# Substitutions at the interface of a nanobody and an HxsD-like protein

The target was an HxsD-like protein from Myxococcota, possibly a single domain of it: MIELRFDPELYSAEAIEGALVLYGDFAELSLDKQVDAYVVRLASRGEHPEQVLADEFANYCLGATIETRPD

The starting binder was a nanobody of 116 residues: QVQLVESGGGLVQPGGRLRLSCAASGFTSNVYYVQWYRQSPGTERELVAAITSIAGLTDYGDSVKGRFTISRDNAKTTVYLEMNSLKPEDTATYYCSAIYRAQQYWGRGTQVTVSS

Computed backbone of the complex, before any changes:
């Protein structure tokens, strides 16, 4: 299991929530919205190395945030 | 040093096709999220397509869906954008972007011009 922490000033909760759905076949995922962070806990279902999957998940979350936020 | 280099742009007639390439170097892994954006003079940059590395998930802008296809090579060092049924409104500078470890990187862009 890997814990990822996302800064609410830089990441949208909507992008992270969308990523939870998209990556559900690859990992068990939970989101905890804390005062200072969106905390995602990720456990690989075994097809991919857990750290590799976590890295992609984090990259996707930033990309999805950027795609949905105007400059 | 991370670098993204676009290629494959050019002049093509309406209904034609082009294949753009985005070659990435300087990353410490092949796990990065790639996006293609385009921009015409006087317009805002718009998302064209995106692809993940591990899950192979893709996304497309509404104006190109069904006509453009994004893909990655087996080594995951190059991302392709196959552009079919090209229209004059597809004329733009096309930019490759990659997201890796909380940072976004950009290429210089490649020009695509669709005109008779």
């Amino acid at each position: 299991m890997i814990e990822l922490r996302f800064d609410p000033e830089l990441y949208s909760a909507e992008a992270i929530e969308g990523a939870l759905v998209l990556y559900g076949d690859f990992a068990e995922l939970s989101l905890d919205k804390q005062v200072d962070a969106y905390v995602v806990r990720l456990a690989s279902r075994g097809e991919h190395p857990e750290q590799v999957l976590a890295d992609e998940f984090a990259n996707y979350c930033l990309g999805a945030t950027i795609e949905t936020r105007p400059d | 040093q991370v670098q993204l280099v676009e290629s494959g742009g050019g002049l093509v007639q309406p209904g034609g096709r082009l294949r753009l390439s985005c070659a990435a170097s300087g990353f410490t892994s092949n796990v990065y999220y790639v996006q293609w954006y385009r921009q015409s003079p006087g317009t805002e940059r718009e998302l064209v397509a995106a692809i993940t590395s591990i899950a192979g998930l893709t996304d497309y802008g509404d104006s190109v869906k069904g006509r453009f296809t994004i893909s990655r090579d087996n080594a995951k060092t190059t991302v392709y954008l196959e552009m079919n049924s090209l229209k004059p409104e597809d004329t733009a500078t096309y930019y490759c972007s990659a997201i890796y470890r909380a940072q976004q990187y950009w290429g210089r862009g490649t020009q695509v011009t669709v005109s008779s």

The site was mainly helical. The binder's CDR1 and CDR3 loops met the target between Asp55 and Glu67, while CDR2 lay against target Glu56 and a largely hydrophobic patch including Leu22, Tyr23 and Phe26. Numbering is sequential along each chain and follows no antibody scheme.

All structures and outcomes were computed rather than measured, and may not reflect real binding. Each variant was built on and compared with the baseline, the best design up to that point, which was replaced only where stated.

## 1. Ile99Ser

Ile99, in CDR3, packed against target Asn59 and Leu62. The predicted change in binding was a large decrease. The variant could not be placed reliably on the target, suggesting that the starting design depended on this hydrophobic contact.

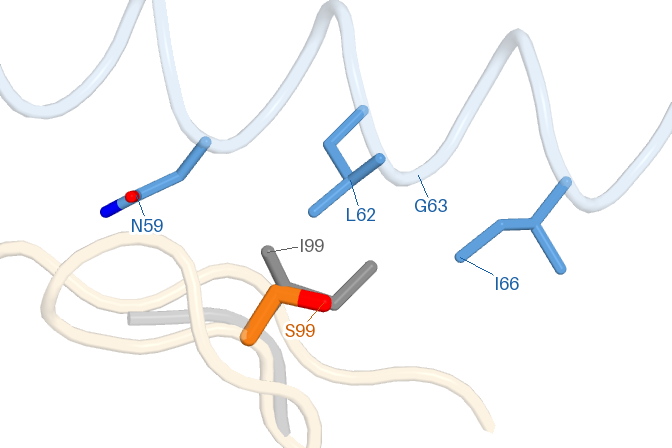
Ile99Ser overlaid on the baseline pose near target Asn59 and Leu62, with the old side chain gray, the new one orange and target residues blue. Dashes in these pictures mark polar contacts in a single prediction; the text follows the consensus of the predictions, so the two can differ.

## 2. Tyr32Gly + Tyr100Pro + Ala102Asp

Tyr32 in CDR1 and Tyr100 and Ala102 in CDR3 all grazed target Asn59, with Ala102 also near target Tyr11 and Leu62. Predicted binding worsened sharply, and no dependable arrangement emerged. Glycine and proline may have altered the loop shapes, although no single substitution could be blamed.

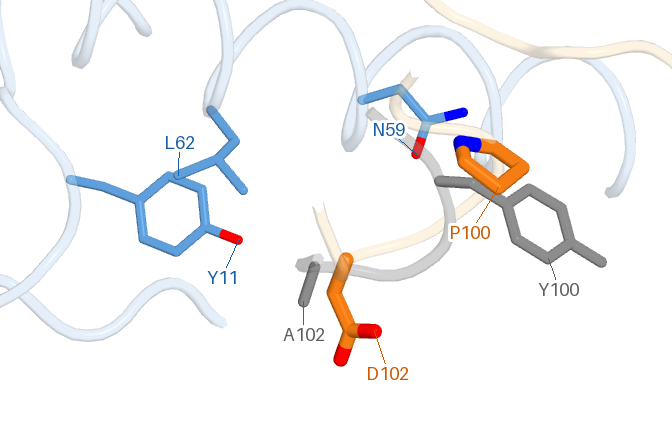
Ala102Asp and Tyr100Pro overlaid on the baseline pose near target Tyr11, Asn59 and Leu62.

## 3. Tyr32Glu + Tyr33Ser + Ala102Ile

Tyr32 and Ala102 were peripheral, whereas Tyr33 of CDR1 lay against target Asn59, Tyr60 and Gly63 and hydrogen-bonded to Glu67. Owing to these substitutions, the modelled complex weakened greatly and had no reliable geometry. Loss of the Tyr33 ring was a plausible cause, but was not isolated.

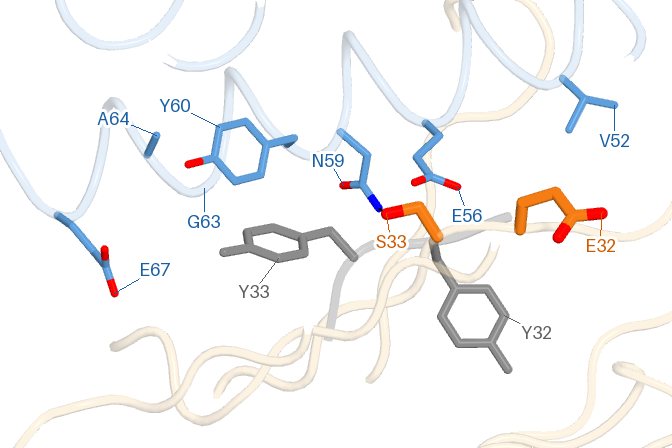
Tyr33Ser and Tyr32Glu with target Asn59, Tyr60, Gly63 and Glu67.

## 4. Leu57Lys

Leu57, in CDR2, rested on target Leu22 and Tyr23. With lysine introduced, predicted affinity rose, and this variant became the baseline.

Lys57 kept only the Leu22 contact, presumably using its aliphatic stem while its charge stayed solvated. Elsewhere, binder Tyr33 gained packing on target Glu67, binder Thr52 shifted from target Glu56 to Tyr60, and binder Ile54 replaced Ala55 against target Phe26. The benefit may have come from this resettling, or from adding positive charge near an acidic target.

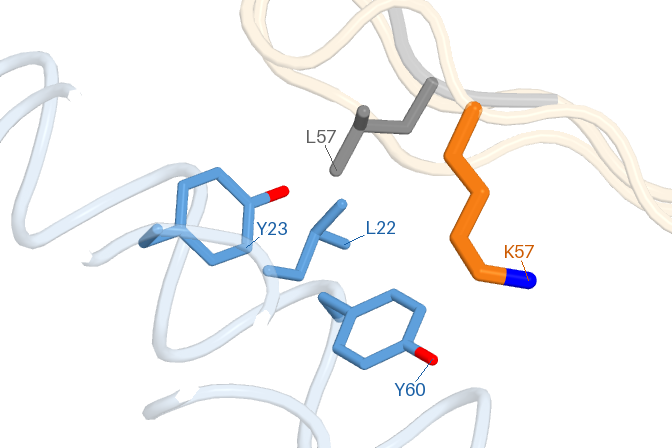
Leu57Lys with target Leu22, Tyr23 and Tyr60.

## 5. Tyr33Phe

The hydroxyl of Tyr33 hydrogen-bonded to target Glu67. Its removal produced a large decrease in computed binding. Phenylalanine still packed on target Asn59, Tyr60 and Gly63 but lost Glu67, and a new backbone bond from binder Ile99 to target Asn59 did not compensate. The ring alone appeared insufficient.

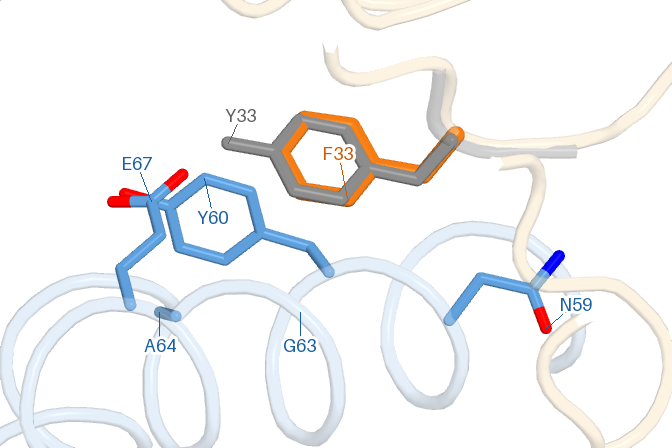
Tyr33Phe with target Asn59, Tyr60, Gly63 and Glu67.

## 6. Gln35Phe + Ser53Asp + Ile54Tyr

Gln35 of CDR1 hydrogen-bonded to target Glu67. In CDR2, the backbones of Ser53 and Ile54 bonded to target Glu56, and the Ile54 side chain sat among target Phe26, His48, Val52 and Leu53. Predicted binding worsened severely, with no credible placement. A lost hydrogen bond, repulsion from Glu56 or crowding by tyrosine could each have contributed.

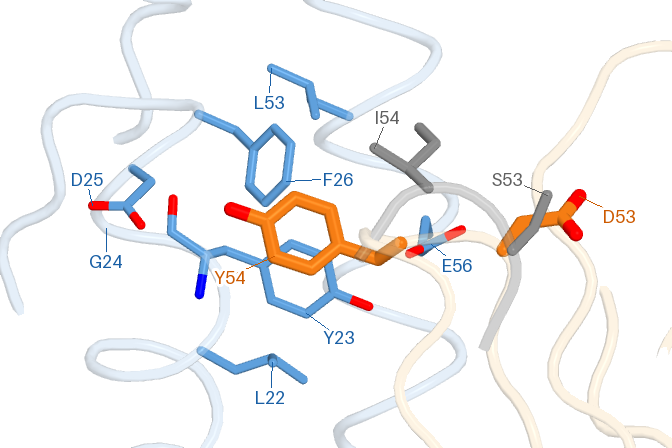
Ile54Tyr and Ser53Asp overlaid on the baseline pose near target Phe26, Leu53 and Glu56.

## 7. Ile99Phe

Ile99 still lay against target Asn59 and Leu62. Owing to its replacement by phenylalanine, the modelled complex weakened greatly. The ring additionally reached target Gly63 and Ile66, and the backbone bonded to Asn59, but binder Tyr33 lost its packing on target Glu67. The extra bulk may have disturbed the neighbouring fit despite making more contacts.

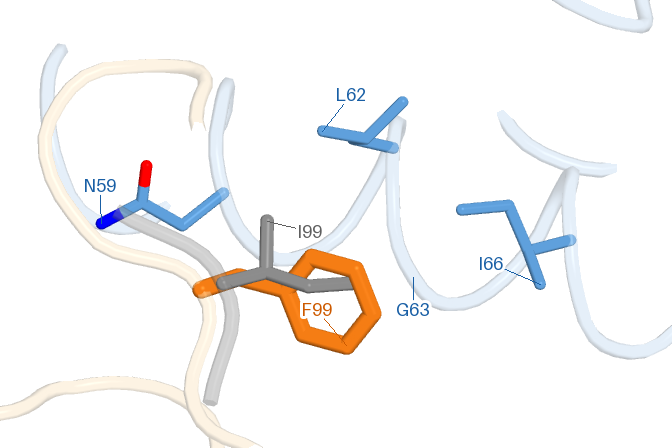
Ile99Phe with target Asn59, Leu62, Gly63 and Ile66.

## 8. Tyr100Ile

Tyr100 only brushed target Asn59. With isoleucine introduced, predicted affinity fell steeply. The new side chain was equally peripheral, so the contacts did not explain the result.

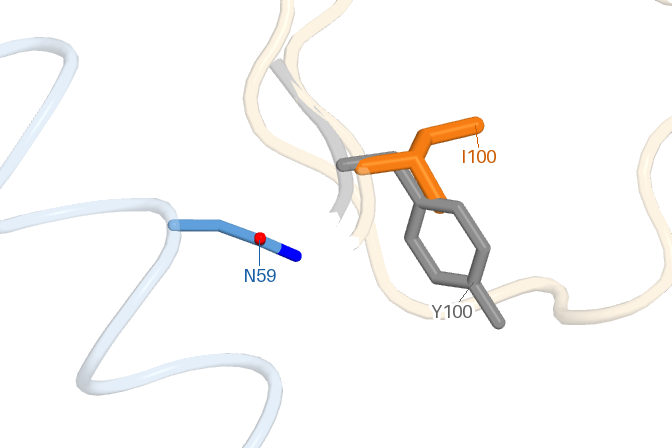
Tyr100Ile with target Asn59.

## 9. Thr52Asn

Thr52, in CDR2, packed on target Tyr60. The predicted change in binding was a decrease. Asparagine hydrogen-bonded to target Tyr23 and touched Glu56 but left Tyr60, suggesting that threonine's compact packing against that ring was worth more than the new polar contact.

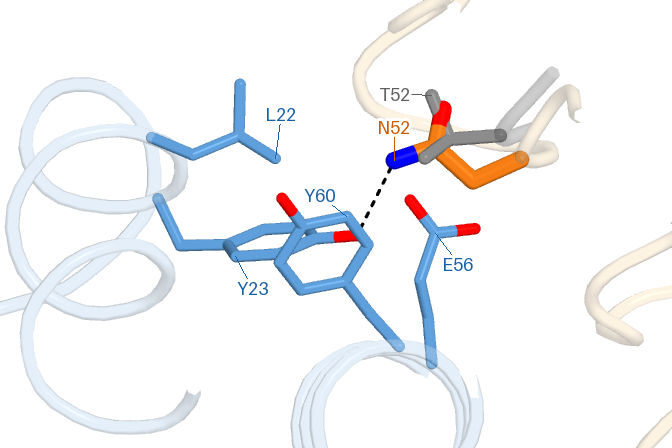
Thr52Asn with target Tyr23, Glu56 and Tyr60.

## 10. Ala55Pro + Lys57Phe + Tyr100Asp

Ala55 of CDR2 touched target Leu22 and Tyr23 and bonded through its backbone to Glu56. Lys57 rested on target Leu22, and Tyr100 grazed target Asn59. Predicted binding held about level, and the baseline was retained.

Proline, lacking an amide hydrogen, lost the Glu56 bond and took over target Phe26 from binder Ile54. Phe57 stayed on target Leu22, while Asp100 hydrogen-bonded to target Asn59. Gains and losses may have cancelled.

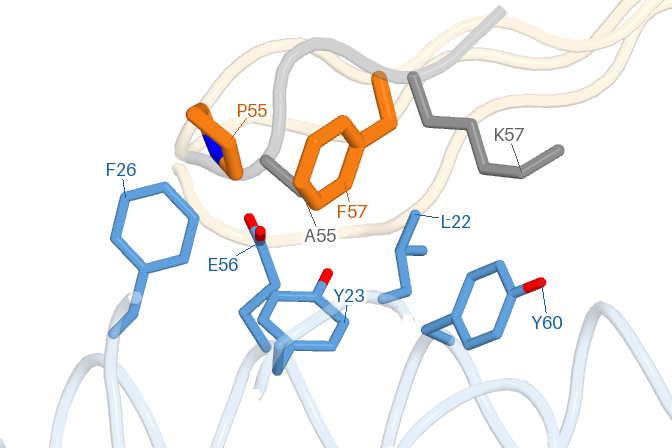
Ala55Pro and Lys57Phe with target Leu22, Tyr23, Phe26 and Glu56.

## 11. Ile54Ser

Ile54 occupied the patch formed by target Phe26, His48, Val52, Leu53 and Glu56. Owing to the change to serine, the modelled complex weakened greatly and could not be positioned with confidence. A small polar side chain probably left this largely hydrophobic surface unfilled.

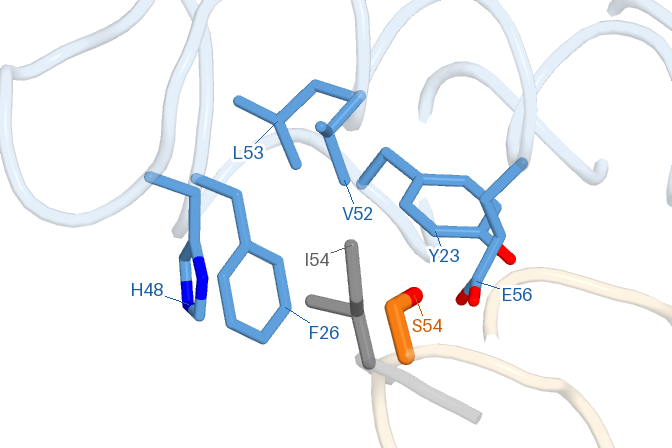
Ile54Ser overlaid on the baseline pose near target Phe26, His48, Val52 and Leu53.

## 12. Val31Tyr

Val31, in CDR1, packed on target Asp55 and Glu56 and made a backbone bond to Asn59. With tyrosine introduced, predicted affinity fell sharply. The backbone bond survived, but the ring left both acidic residues for target Val52, probably because it was too large for valine's space.

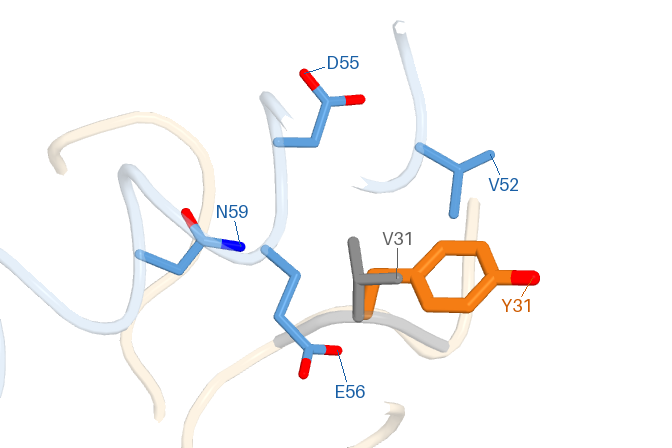
Val31Tyr with target Val52, Asp55, Glu56 and Asn59.

## 13. Ile99Ser

The substitution of variant 1 was repeated with Lys57 present, again replacing an isoleucine that touched target Asn59 and Leu62. Computed binding increased, and the baseline now carried Leu57Lys + Ile99Ser.

Serine kept both contacts and hydrogen-bonded to the backbone of target Gly63. Binder Gln104 gained packing on target Ile66, although binder Gln35 lost its bond to target Glu67. Only residue 57 distinguished this variant from variant 1, so the resettled interface may have been what allowed a small hydrogen-bonding residue to substitute for hydrophobic bulk.

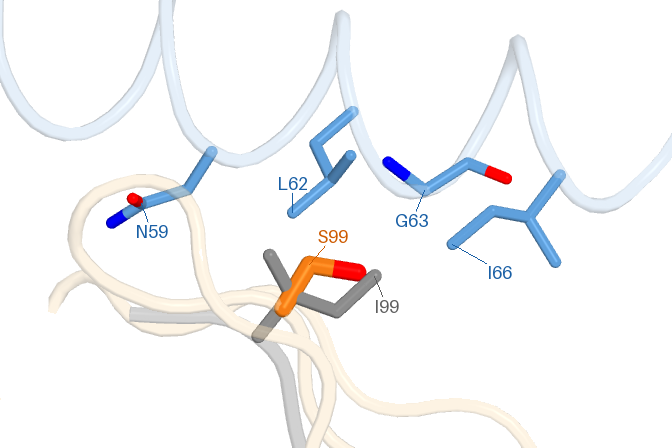
Ile99Ser with target Asn59, Leu62, Gly63 and Ile66.

## 14. Tyr33Trp

Tyr33 spanned target Asn59, Tyr60, Gly63 and Glu67. With tryptophan, predicted binding worsened greatly. The larger ring retained only Tyr60 and Gly63, and its nitrogen did not reproduce the Glu67 bond. As with phenylalanine, aromatic character alone seemed inadequate.

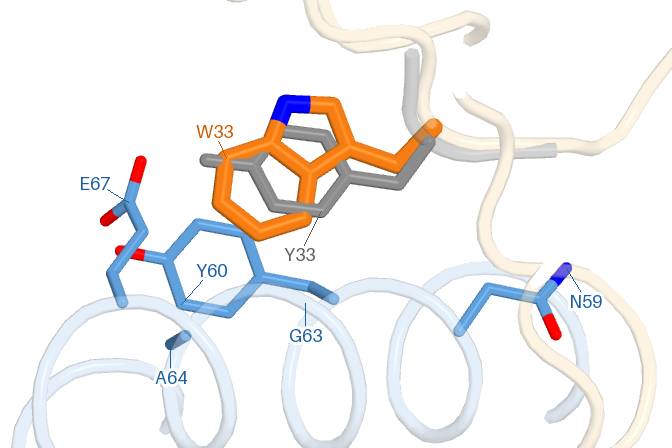
Tyr33Trp with target Asn59, Tyr60, Gly63 and Glu67.

## 15. Lys57Phe + Arg101Ser + Ala102Arg

Lys57 touched target Leu22. In CDR3, Arg101 made a backbone bond to target Asn59, and Ala102 grazed target Tyr11 and Leu62. Owing to the three substitutions, the modelled complex weakened.

Ser101 preserved the backbone bond, and Arg102 hydrogen-bonded to the backbone of target Arg5. Phe57 spread over target Leu22, Tyr23 and Phe26. Despite some new contacts elsewhere in CDR2, binder Thr52 lost target Tyr60 and binder Ile54 lost target Phe26 and Leu53, which may have outweighed the gains.

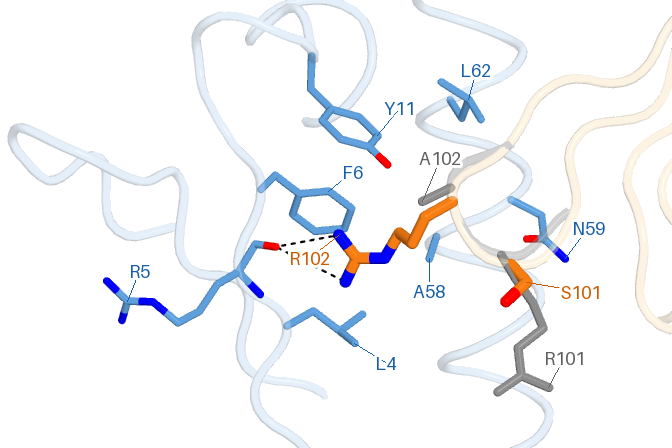
Ala102Arg and Arg101Ser with target Arg5, Phe6, Tyr11 and Asn59.

## 16. Lys57Phe

Lys57, resting on target Leu22, was next replaced alone. With phenylalanine introduced, predicted affinity fell steeply, and no trustworthy complex was obtained. The rigid ring may have unsettled CDR2. The milder outcome of variant 15 suggested that its CDR3 pair had partly offset this cost.

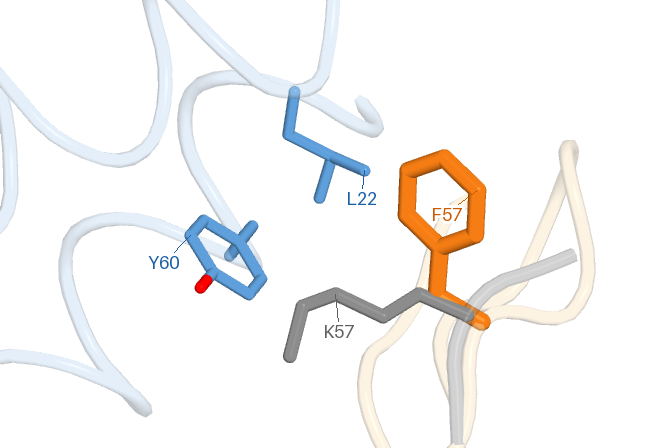
Lys57Phe overlaid on the baseline pose near target Leu22 and Tyr60.

## 17. Tyr33Lys

Tyr33 combined packing on the target helix with a hydrogen bond to target Glu67. The predicted change with lysine was a large decrease in binding, with no reliable placement. Although lysine could in principle pair with glutamate, its flexible chain probably could not replace a flat ring carrying a well-placed hydroxyl.

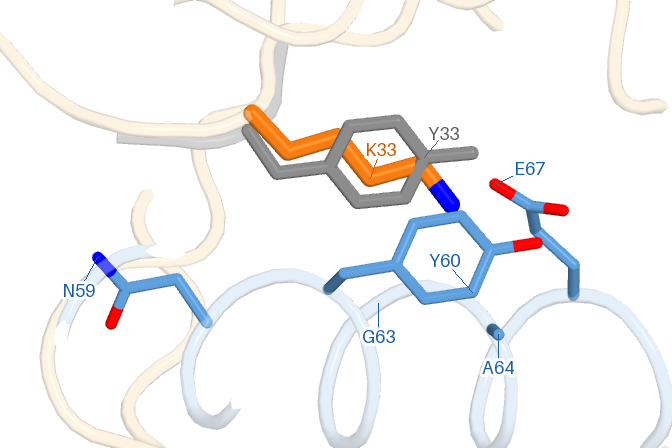
Tyr33Lys with target Asn59, Tyr60, Gly63 and Glu67.

## 18. Val31Ser + Arg101Ser + Ala102Arg

Val31 lay against target Asp55 and Glu56, the backbones of Val31 and Arg101 bonded to target Asn59, and Ala102 grazed target Tyr11 and Leu62. Predicted binding improved, and all three substitutions entered the baseline.

Ser31 kept valine's contacts and added a side-chain hydrogen bond to target Asn59, while Ser101 kept its backbone bond. Arg102 reached a target strand, bonding to the Arg5 backbone and packing on Phe6. Binder Ile54 lost target Val52. The added contacts plausibly explained the gain, but no substitution could be credited individually.

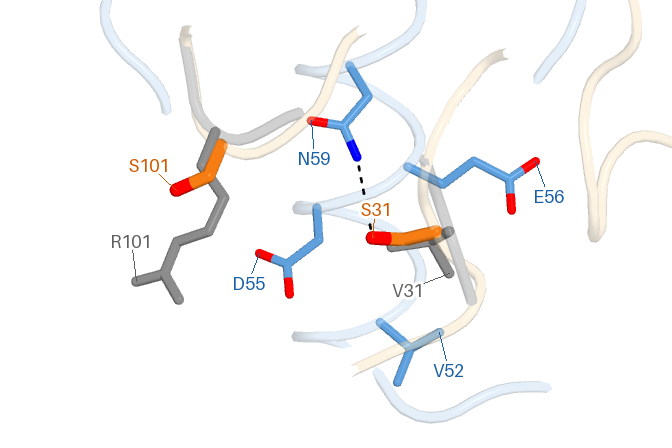
Val31Ser and Arg101Ser with target Asp55, Glu56 and Asn59.

## The final design and the preferences of the target

The best design carried Val31Ser + Leu57Lys + Ile99Ser + Arg101Ser + Ala102Arg: QVQLVESGGGLVQPGGRLRLSCAASGFTSNSYYVQWYRQSPGTERELVAAITSIAGKTDYGDSVKGRFTISRDNAKTTVYLEMNSLKPEDTATYYCSASYSRQQYWGRGTQVTVSS

Its interface was modelled with confidence, and it was predicted to bind far better than the starting nanobody.

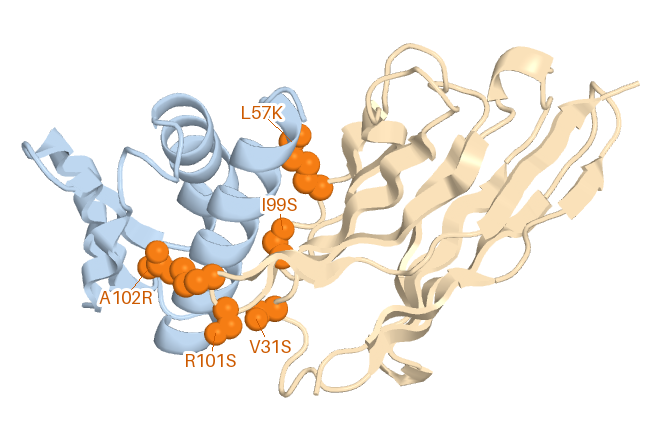
The final complex, with the target pale blue, the binder pale orange and side chains differing from the start as orange spheres.

The predictions favored two anchors on the binder: Tyr33, whose ring lay on the target helix while its hydroxyl bonded to target Glu67, and Ile54, which filled the hydrophobic patch around target Phe26 and Leu53. Backbone hydrogen bonds tied binder residues 53 to 55 to target Glu56, and binder residues 31 and 101 to target Asn59.

Around these anchors, the predictions favored threonine at binder position 52 against target Tyr60, lysine at 57 beside target Leu22 and, once that lysine was present, serine at 99 bonding to target Gly63. Ser31, Ser101 and the far-reaching Arg102 were supported as a group.

The predictions argued against replacing Tyr33, making position 54 small and polar, or introducing an aromatic ring on its own at 31, 57 or 99. Even the peripheral Tyr100 did not tolerate isoleucine. Overall, they favored side chains that added hydrogen bonds without displacing the anchors over those that simply added bulk.